The target is the addiction module toxin RelE from the Parcubacteria group, or possibly one domain of it.

Target sequence: MYIIKESKKFRKSTRKYLRSGRIERENIESIVRILAIGGKLESKHKDHELKGRLQGVRECHMESDLLLLYQMDEENRTLLLINIGSHSELFK

The site spans two helices, the N-terminal strand and nearby loops, mixing hydrophobic and charged side chains. The binder is a nanobody, numbered sequentially along its chain.

Starting design: QVQLQESGGGLVQAGGSLRLSCTTSGLTSSNYTMSWFRQAPGEEREFVGAIKRSSGSTDYADSVKGRFTISRDNAKNTFYLQMNSLKTEDTAVYYCAALVLGRPLFSGSRVYWGQGTQVTVSS

Computed backbone of the complex, before any changes:
Amino acid sequence: MYIIKESKKFRKSTRKYLRSGRIERENIESIVRILAIGGKLESKHKDHELKGRLQGVRECHMESDLLLLYQMDEENRTLLLINIGSHSELFK
Amino acid sequence: QVQLQESGGGLVQAGGSLRLSCTTSGLTSSNYTMSWFRQAPGEEREFVGAIKRSSGSTDYADSVKGRFTISRDNAKNTFYLQMNSLKTEDTAVYYCAALVLGRPLFSGSRVYWGQGTQVTVSS
Repeated sequence: MYIIKESKKFRKSTRKYLRSGRIERENIESIVRILAIGGKLESKHKDHELKGRLQGVRECHMESDLLLLYQMDEENRTLLLINIGSHSELFK
Repeated sequence: QVQLQESGGGLVQAGGSLRLSCTTSGLTSSNYTMSWFRQAPGEEREFVGAIKRSSGSTDYADSVKGRFTISRDNAKNTFYLQMNSLKTEDTAVYYCAALVLGRPLFSGSRVYWGQGTQVTVSS
């Protein structure tokens, strides 16, 4: 069983995009239910681990050119939702 | 306390059909999504499809669209995966899993899954 946690940044960004209609809750939920069981995302999401200072953080593509940043802690069975945003917003 | 039990797996020839069942107990909320996953030896778990318990709304992986159908019987606390036009690459252990969403977005969500049922598609 995985426990799902979310950062304050994730909450703020997600509420912003939901309110504007750029994403729907189902867009995020469909990815989260796969990640929460340690499942493989389909290739269209281009899921991969980041390098350098963000090592251990993973990135996948959502609809509307948005990215989800997340981290899996296998030892504690935790999925941490870090943030969502465009490339420029996340990687200035 | 929460139990998910898959049944209906077995050996079937390519082109054939099979129906899997997932019976639930201990889920006190009706606000959850039931998903089917599969895992072949040496591979990662693959999403197959999902159904929202309350609305019956479904979603499917591209690899199974048009061949697999998910349904539910809320009175029996049972979910079904109807698999048609089976291919050898559908061979896997199939799992059902319940995602019970927390608030405000996903914090406090819980995922439960069953033991799995083997599906083997022979040529």

All structures and effects on binding described here are computed, not measured. Each round makes one substitution in the best design so far, and only improvements are carried forward.

## Round 1

Problem: What does L99N do in the binder's CDR3?

Solution: Predicted binding is greatly reduced. Leu99 rests against target Arg33, whereas the asparagine variant cannot be placed reliably on the target. A nonpolar side chain may be needed here to seat the loop.

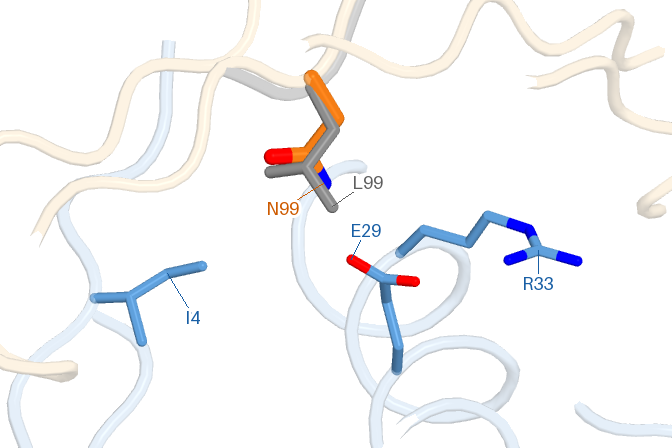
L99N overlaid on the earlier pose, with the old side chain gray, the new one orange, and target Ile4, Glu29 and Arg33 blue. Here and below, any dashes link polar atoms that lie close in one sampled model; the description keeps to bonds found in a majority of the models.

## Round 2

Problem: How does Y112W, a larger CDR3 ring, fare?

Solution: Predicted binding is essentially unchanged. Either ring lies against target Met1. Backbone hydrogen bonds to target Tyr2 and Ile4 appear while other contacts disappear, with no net benefit.

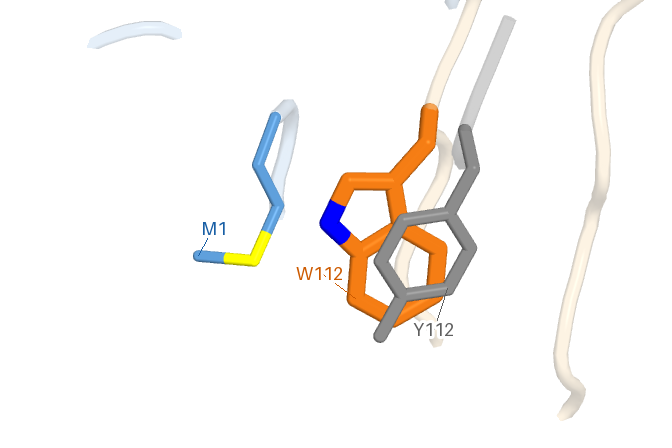
Y112W beside target Met1.

## Round 3

Problem: L101D puts an acid in CDR3. What follows?

Solution: Predicted affinity is lower. Leu101 packs against target Glu29, and aspartate replaces that contact with a nearby like charge, which probably repels it.

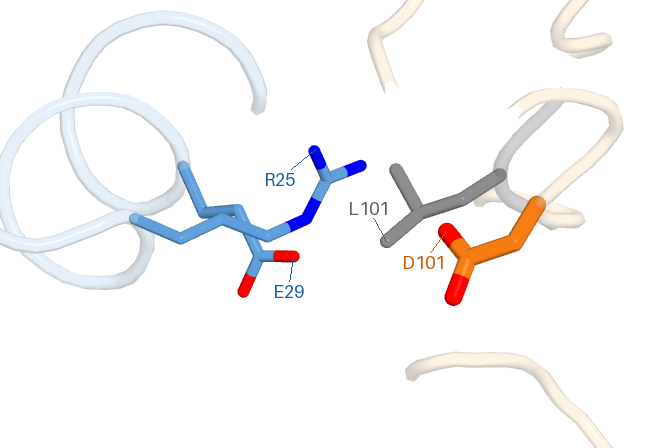
L101D with target Arg25 and Glu29.

## Round 4

Problem: What comes of the positive charge S107R adds to CDR3?

Solution: Predicted binding stays about the same. Arginine keeps serine's packing and backbone hydrogen bond with target Glu6. Its charge sits near target Arg11, apparently at little cost.

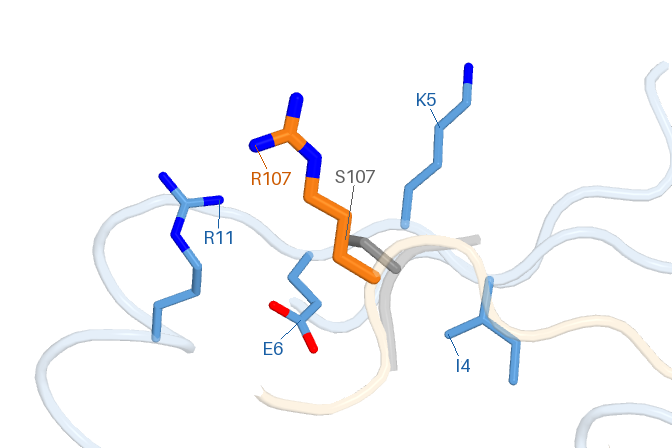
S107R with target Glu6 and Arg11.

## Round 5

Problem: How does an aromatic substitution, L101Y, compare?

Solution: Predicted binding is improved, and L101Y is kept. Tyrosine meets target Glu29 as leucine did, while binder Pro104, Ser109 and Arg110 gain contacts with target Arg11, Ile4 and Ile3, respectively. The ring may help settle the whole loop.

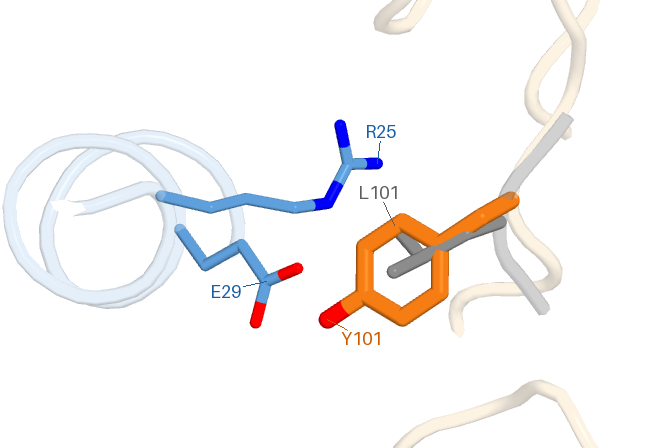
L101Y with target Arg25 and Glu29.

## Round 6

Problem: F106L makes a CDR3 side chain aliphatic. What happens?

Solution: The variant is predicted to bind worse. Leucine still reaches target Val32 and Leu81 but loses the ring's contacts with Phe10, Arg25, Ile28 and Glu29. It seems too small for this largely hydrophobic pocket.

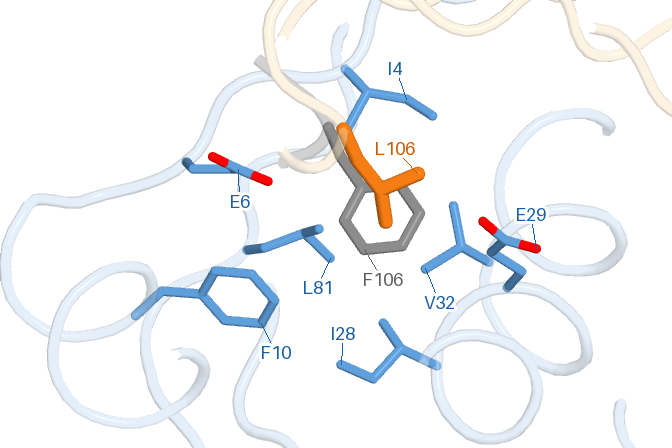
F106L among target Phe10, Ile28, Val32 and Leu81.

## Round 7

Problem: What is the effect of P104Y in CDR3?

Solution: Predicted affinity hardly moves. Pro104 touches target Arg11, while tyrosine finds no lasting partner, suggesting that this contact is dispensable in the current design.

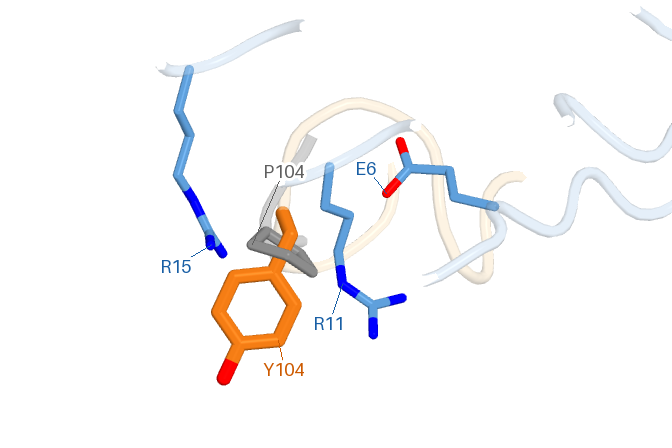
P104Y with target Glu6, Arg11 and Arg15.

## Round 8

Problem: How does V111R, late in CDR3, turn out?

Solution: Predicted binding is far weaker. Val111 pairs its backbone with target Tyr2 and nestles against Ala36. The variant has no reliable binding arrangement, perhaps because long, charged arginine cannot fit that nonpolar spot.

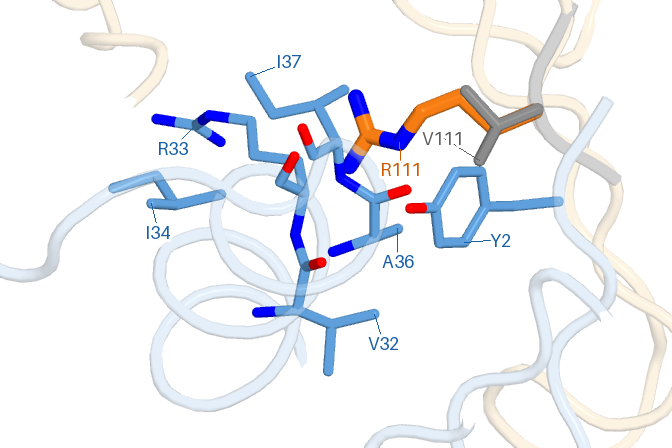
V111R overlaid on the earlier pose, with target Tyr2, Ala36 and Ile37.

## Round 9

Problem: K52N removes a charge from CDR2. What results?

Solution: This is a poorer predicted binder. Lys52 forms salt bridges with target Glu26 and Glu29, while asparagine holds no consistent contact here. Losing both bridges without replacement probably explains the drop.

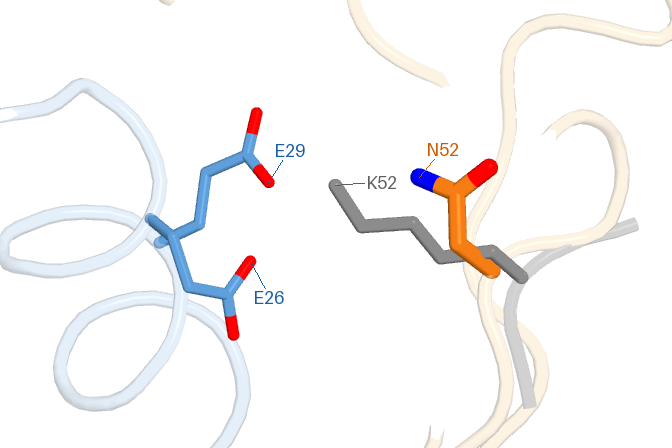
K52N with target Glu26 and Glu29.

## Round 10

Problem: What does the acidic substitution P104D do?

Solution: Predicted binding is effectively unchanged. Proline's packing against target Arg11 gives way to a salt bridge with target Arg15, apparently an even trade.

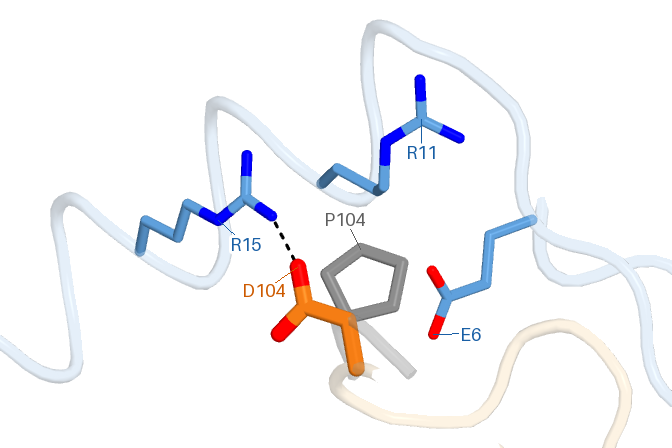
P104D near target Glu6, Arg11 and Arg15.

## Round 11

Problem: L105W enlarges a CDR3 side chain. How does it fare?

Solution: Predicted binding is reduced. Leu105 contacts target Phe10, Arg11 and Thr14, and its backbone hydrogen bonds to Arg25. Tryptophan gives these up to lean on target Leu18 and Arg25, as though too bulky for the original position.

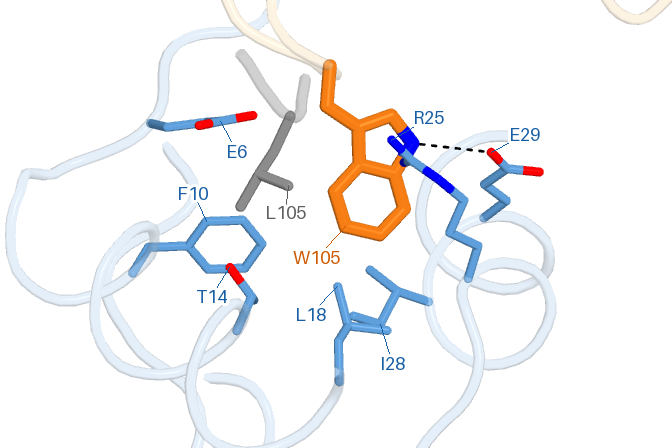
L105W with target Phe10, Thr14, Leu18 and Arg25.

## Round 12

Problem: What about L105F at the same position?

Solution: Predicted affinity is higher, so L105F joins L101Y. Phenylalanine preserves leucine's contacts and adds target Glu6, Arg15 and Leu18. Fuller coverage of this helix seems to outweigh contacts lost at the target's N-terminus.

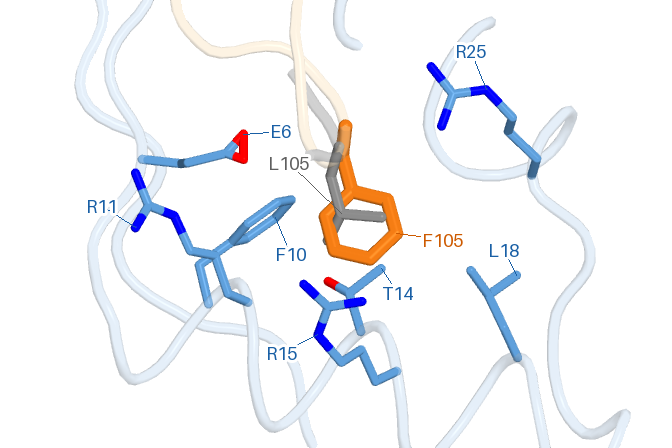
L105F with target Phe10, Arg11, Thr14, Arg15 and Leu18.

## Round 13

Problem: How does F106W affect the design?

Solution: Predicted binding is weaker. Tryptophan retains most pocket contacts, trades target Leu81 for Ile4 and hydrogen bonds to Glu29. However, binder Phe105 loses its packing against target Phe10 and its hydrogen bond to Glu6, so the larger ring may displace its neighbor.

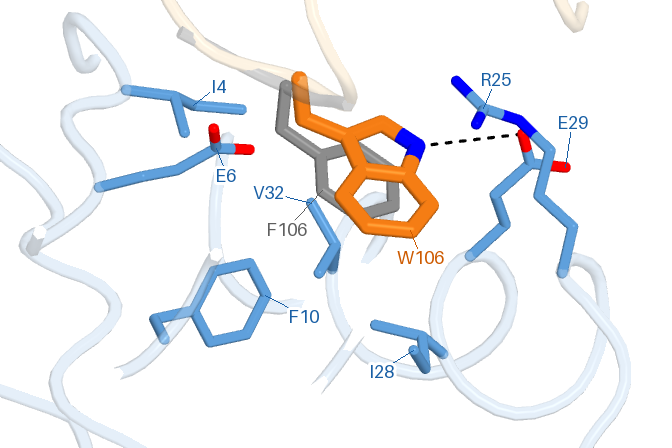
F106W among target Ile4, Phe10, Glu29 and Val32.

## Round 14

Problem: What does K52N do now that the binder carries Phe105?

Solution: Predicted binding is about level. The salt bridges vanish again, but this time asparagine hydrogen bonds to target Glu29, which may compensate. Lys52 stays.

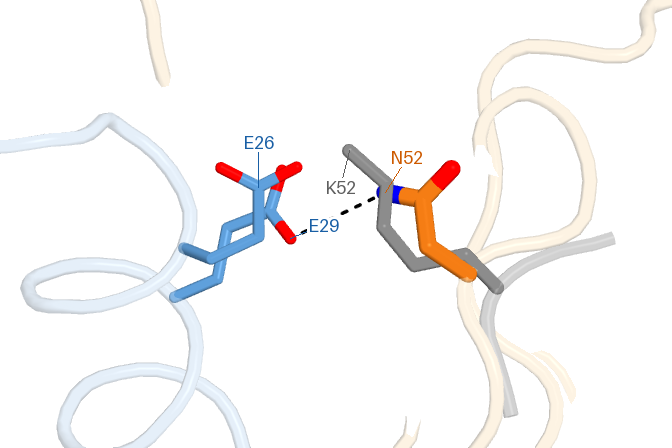
K52N beside target Glu26 and Glu29.

## Round 15

Problem: S107D adds a negative charge to CDR3. What follows?

Solution: The design is predicted to bind better, and S107D is carried forward. Aspartate maintains serine's contacts with target Glu6 and adds a salt bridge to Arg11, a likely source of the gain. Binder Ser109 and Val111 also gain backbone pairing with target Ile4 and Tyr2.

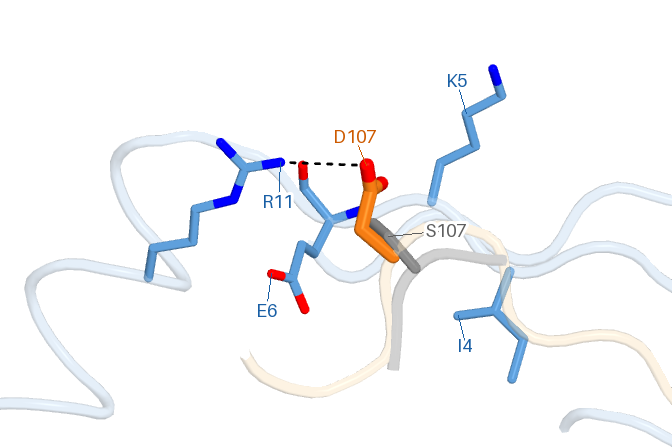
S107D with target Glu6 and Arg11.

## Round 16

Problem: What happens when G108I adds a branched side chain to CDR3?

Solution: Predicted affinity is much lower. Gly108 bonds backbone to backbone with target Ile4, and with isoleucine no dependable complex emerges. The pairing may require glycine's small size or unusual backbone angles.

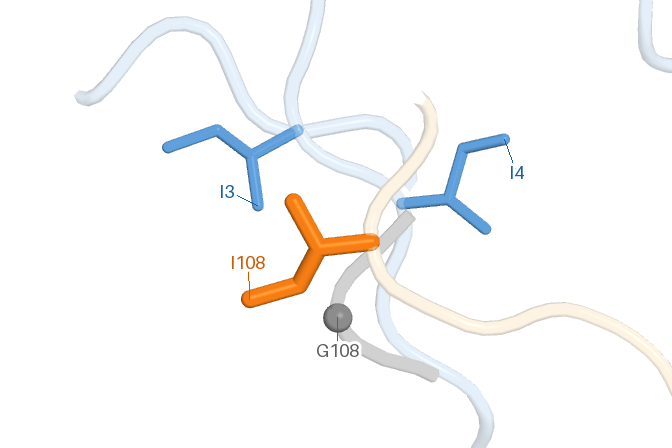
G108I with target Ile3 and Ile4.

## Round 17

Problem: F105L restores the starting residue. How does it compare?

Solution: Predicted binding is reduced. Leucine keeps target Thr14, Leu18 and the bond to Arg25 but loses Glu6, Phe10, Arg11 and Arg15, supporting the idea that phenylalanine's broader coverage matters.

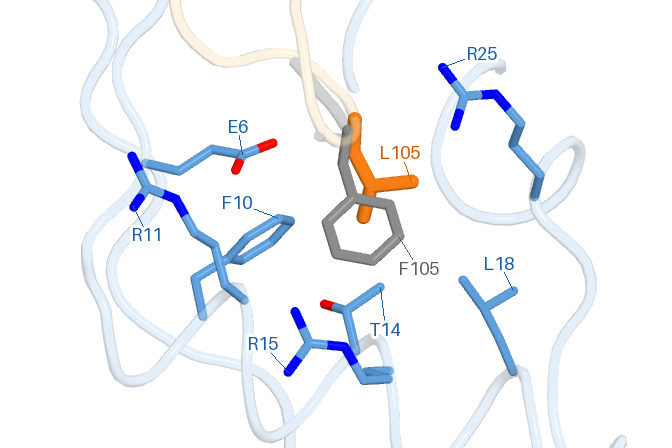
F105L with target Phe10, Arg11, Thr14 and Leu18.

## Round 18

Problem: What does the small, polar substitution P104S do?

Solution: It gives a poorer predicted binder. Serine only grazes proline's partners, target Glu6 and Arg11. Binder Phe105 loses both too, and Asp107 loses its salt bridge. Proline may now support that bridge, which was absent when tyrosine and aspartate were tolerated here.

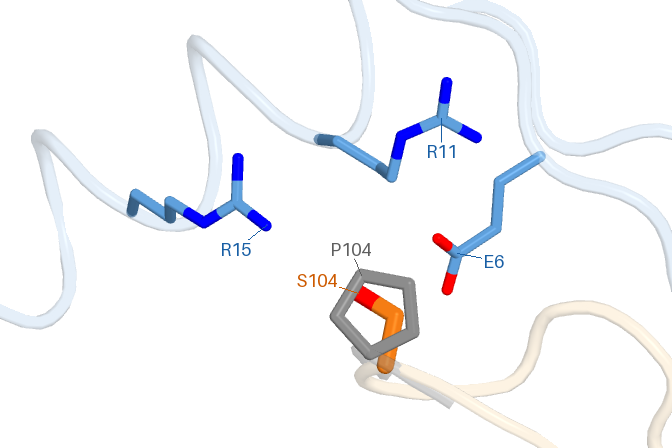
P104S with target Glu6, Arg11 and Arg15.

## Round 19

Problem: Y101F removes a hydroxyl. What is the effect?

Solution: Predicted binding is about the same. Both rings rest against target Glu29, so the hydroxyl appears unnecessary. Tyr101 stays.

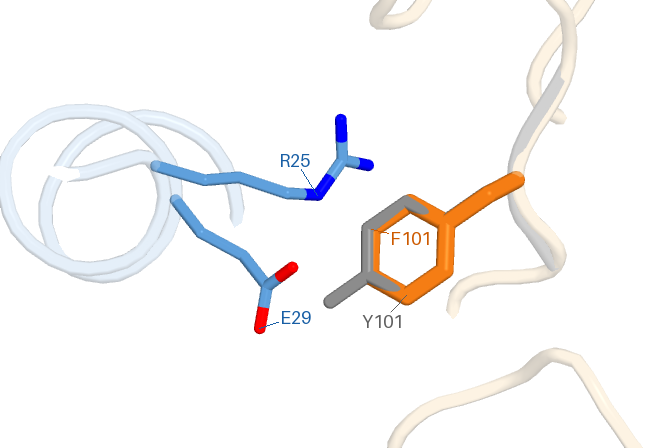
Y101F with target Arg25 and Glu29.

## The best design

The best design overall carries L101Y, L105F and S107D. Its predicted binding is far stronger than that of the starting design, and its interface is modelled with confidence.

Final design: QVQLQESGGGLVQAGGSLRLSCTTSGLTSSNYTMSWFRQAPGEEREFVGAIKRSSGSTDYADSVKGRFTISRDNAKNTFYLQMNSLKTEDTAVYYCAALVYGRPFFDGSRVYWGQGTQVTVSS

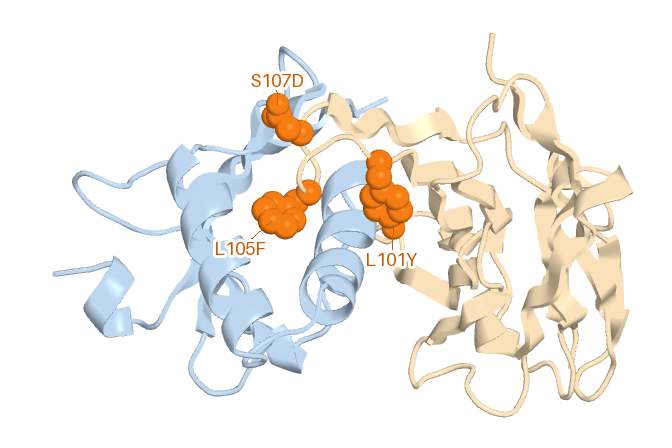
The final complex, with the target pale blue, the binder pale orange, and the L101Y, L105F and S107D side chains as orange spheres.

## What this target wants

The predictions favor an interface carried by CDR3, with single aromatic rings at three binder positions: tyrosine or phenylalanine at 101 against target Glu29, phenylalanine at 105 along the first helix, and phenylalanine at 106 in the hydrophobic pocket. At 105 and 106, leucine appears too small and tryptophan too large.

They also favor complementary charge: binder Asp107 facing target Arg11, with Pro104 retained alongside it, and binder Lys52 facing target Glu29, although the lysine's value depends on context. Binder position 112 accepts tyrosine or tryptophan.

Avoid an acid at binder position 101. Above all, the predictions favor keeping binder Leu99, Gly108 and Val111, where a polar, a bulky and a charged replacement, respectively, cause the largest losses in predicted binding.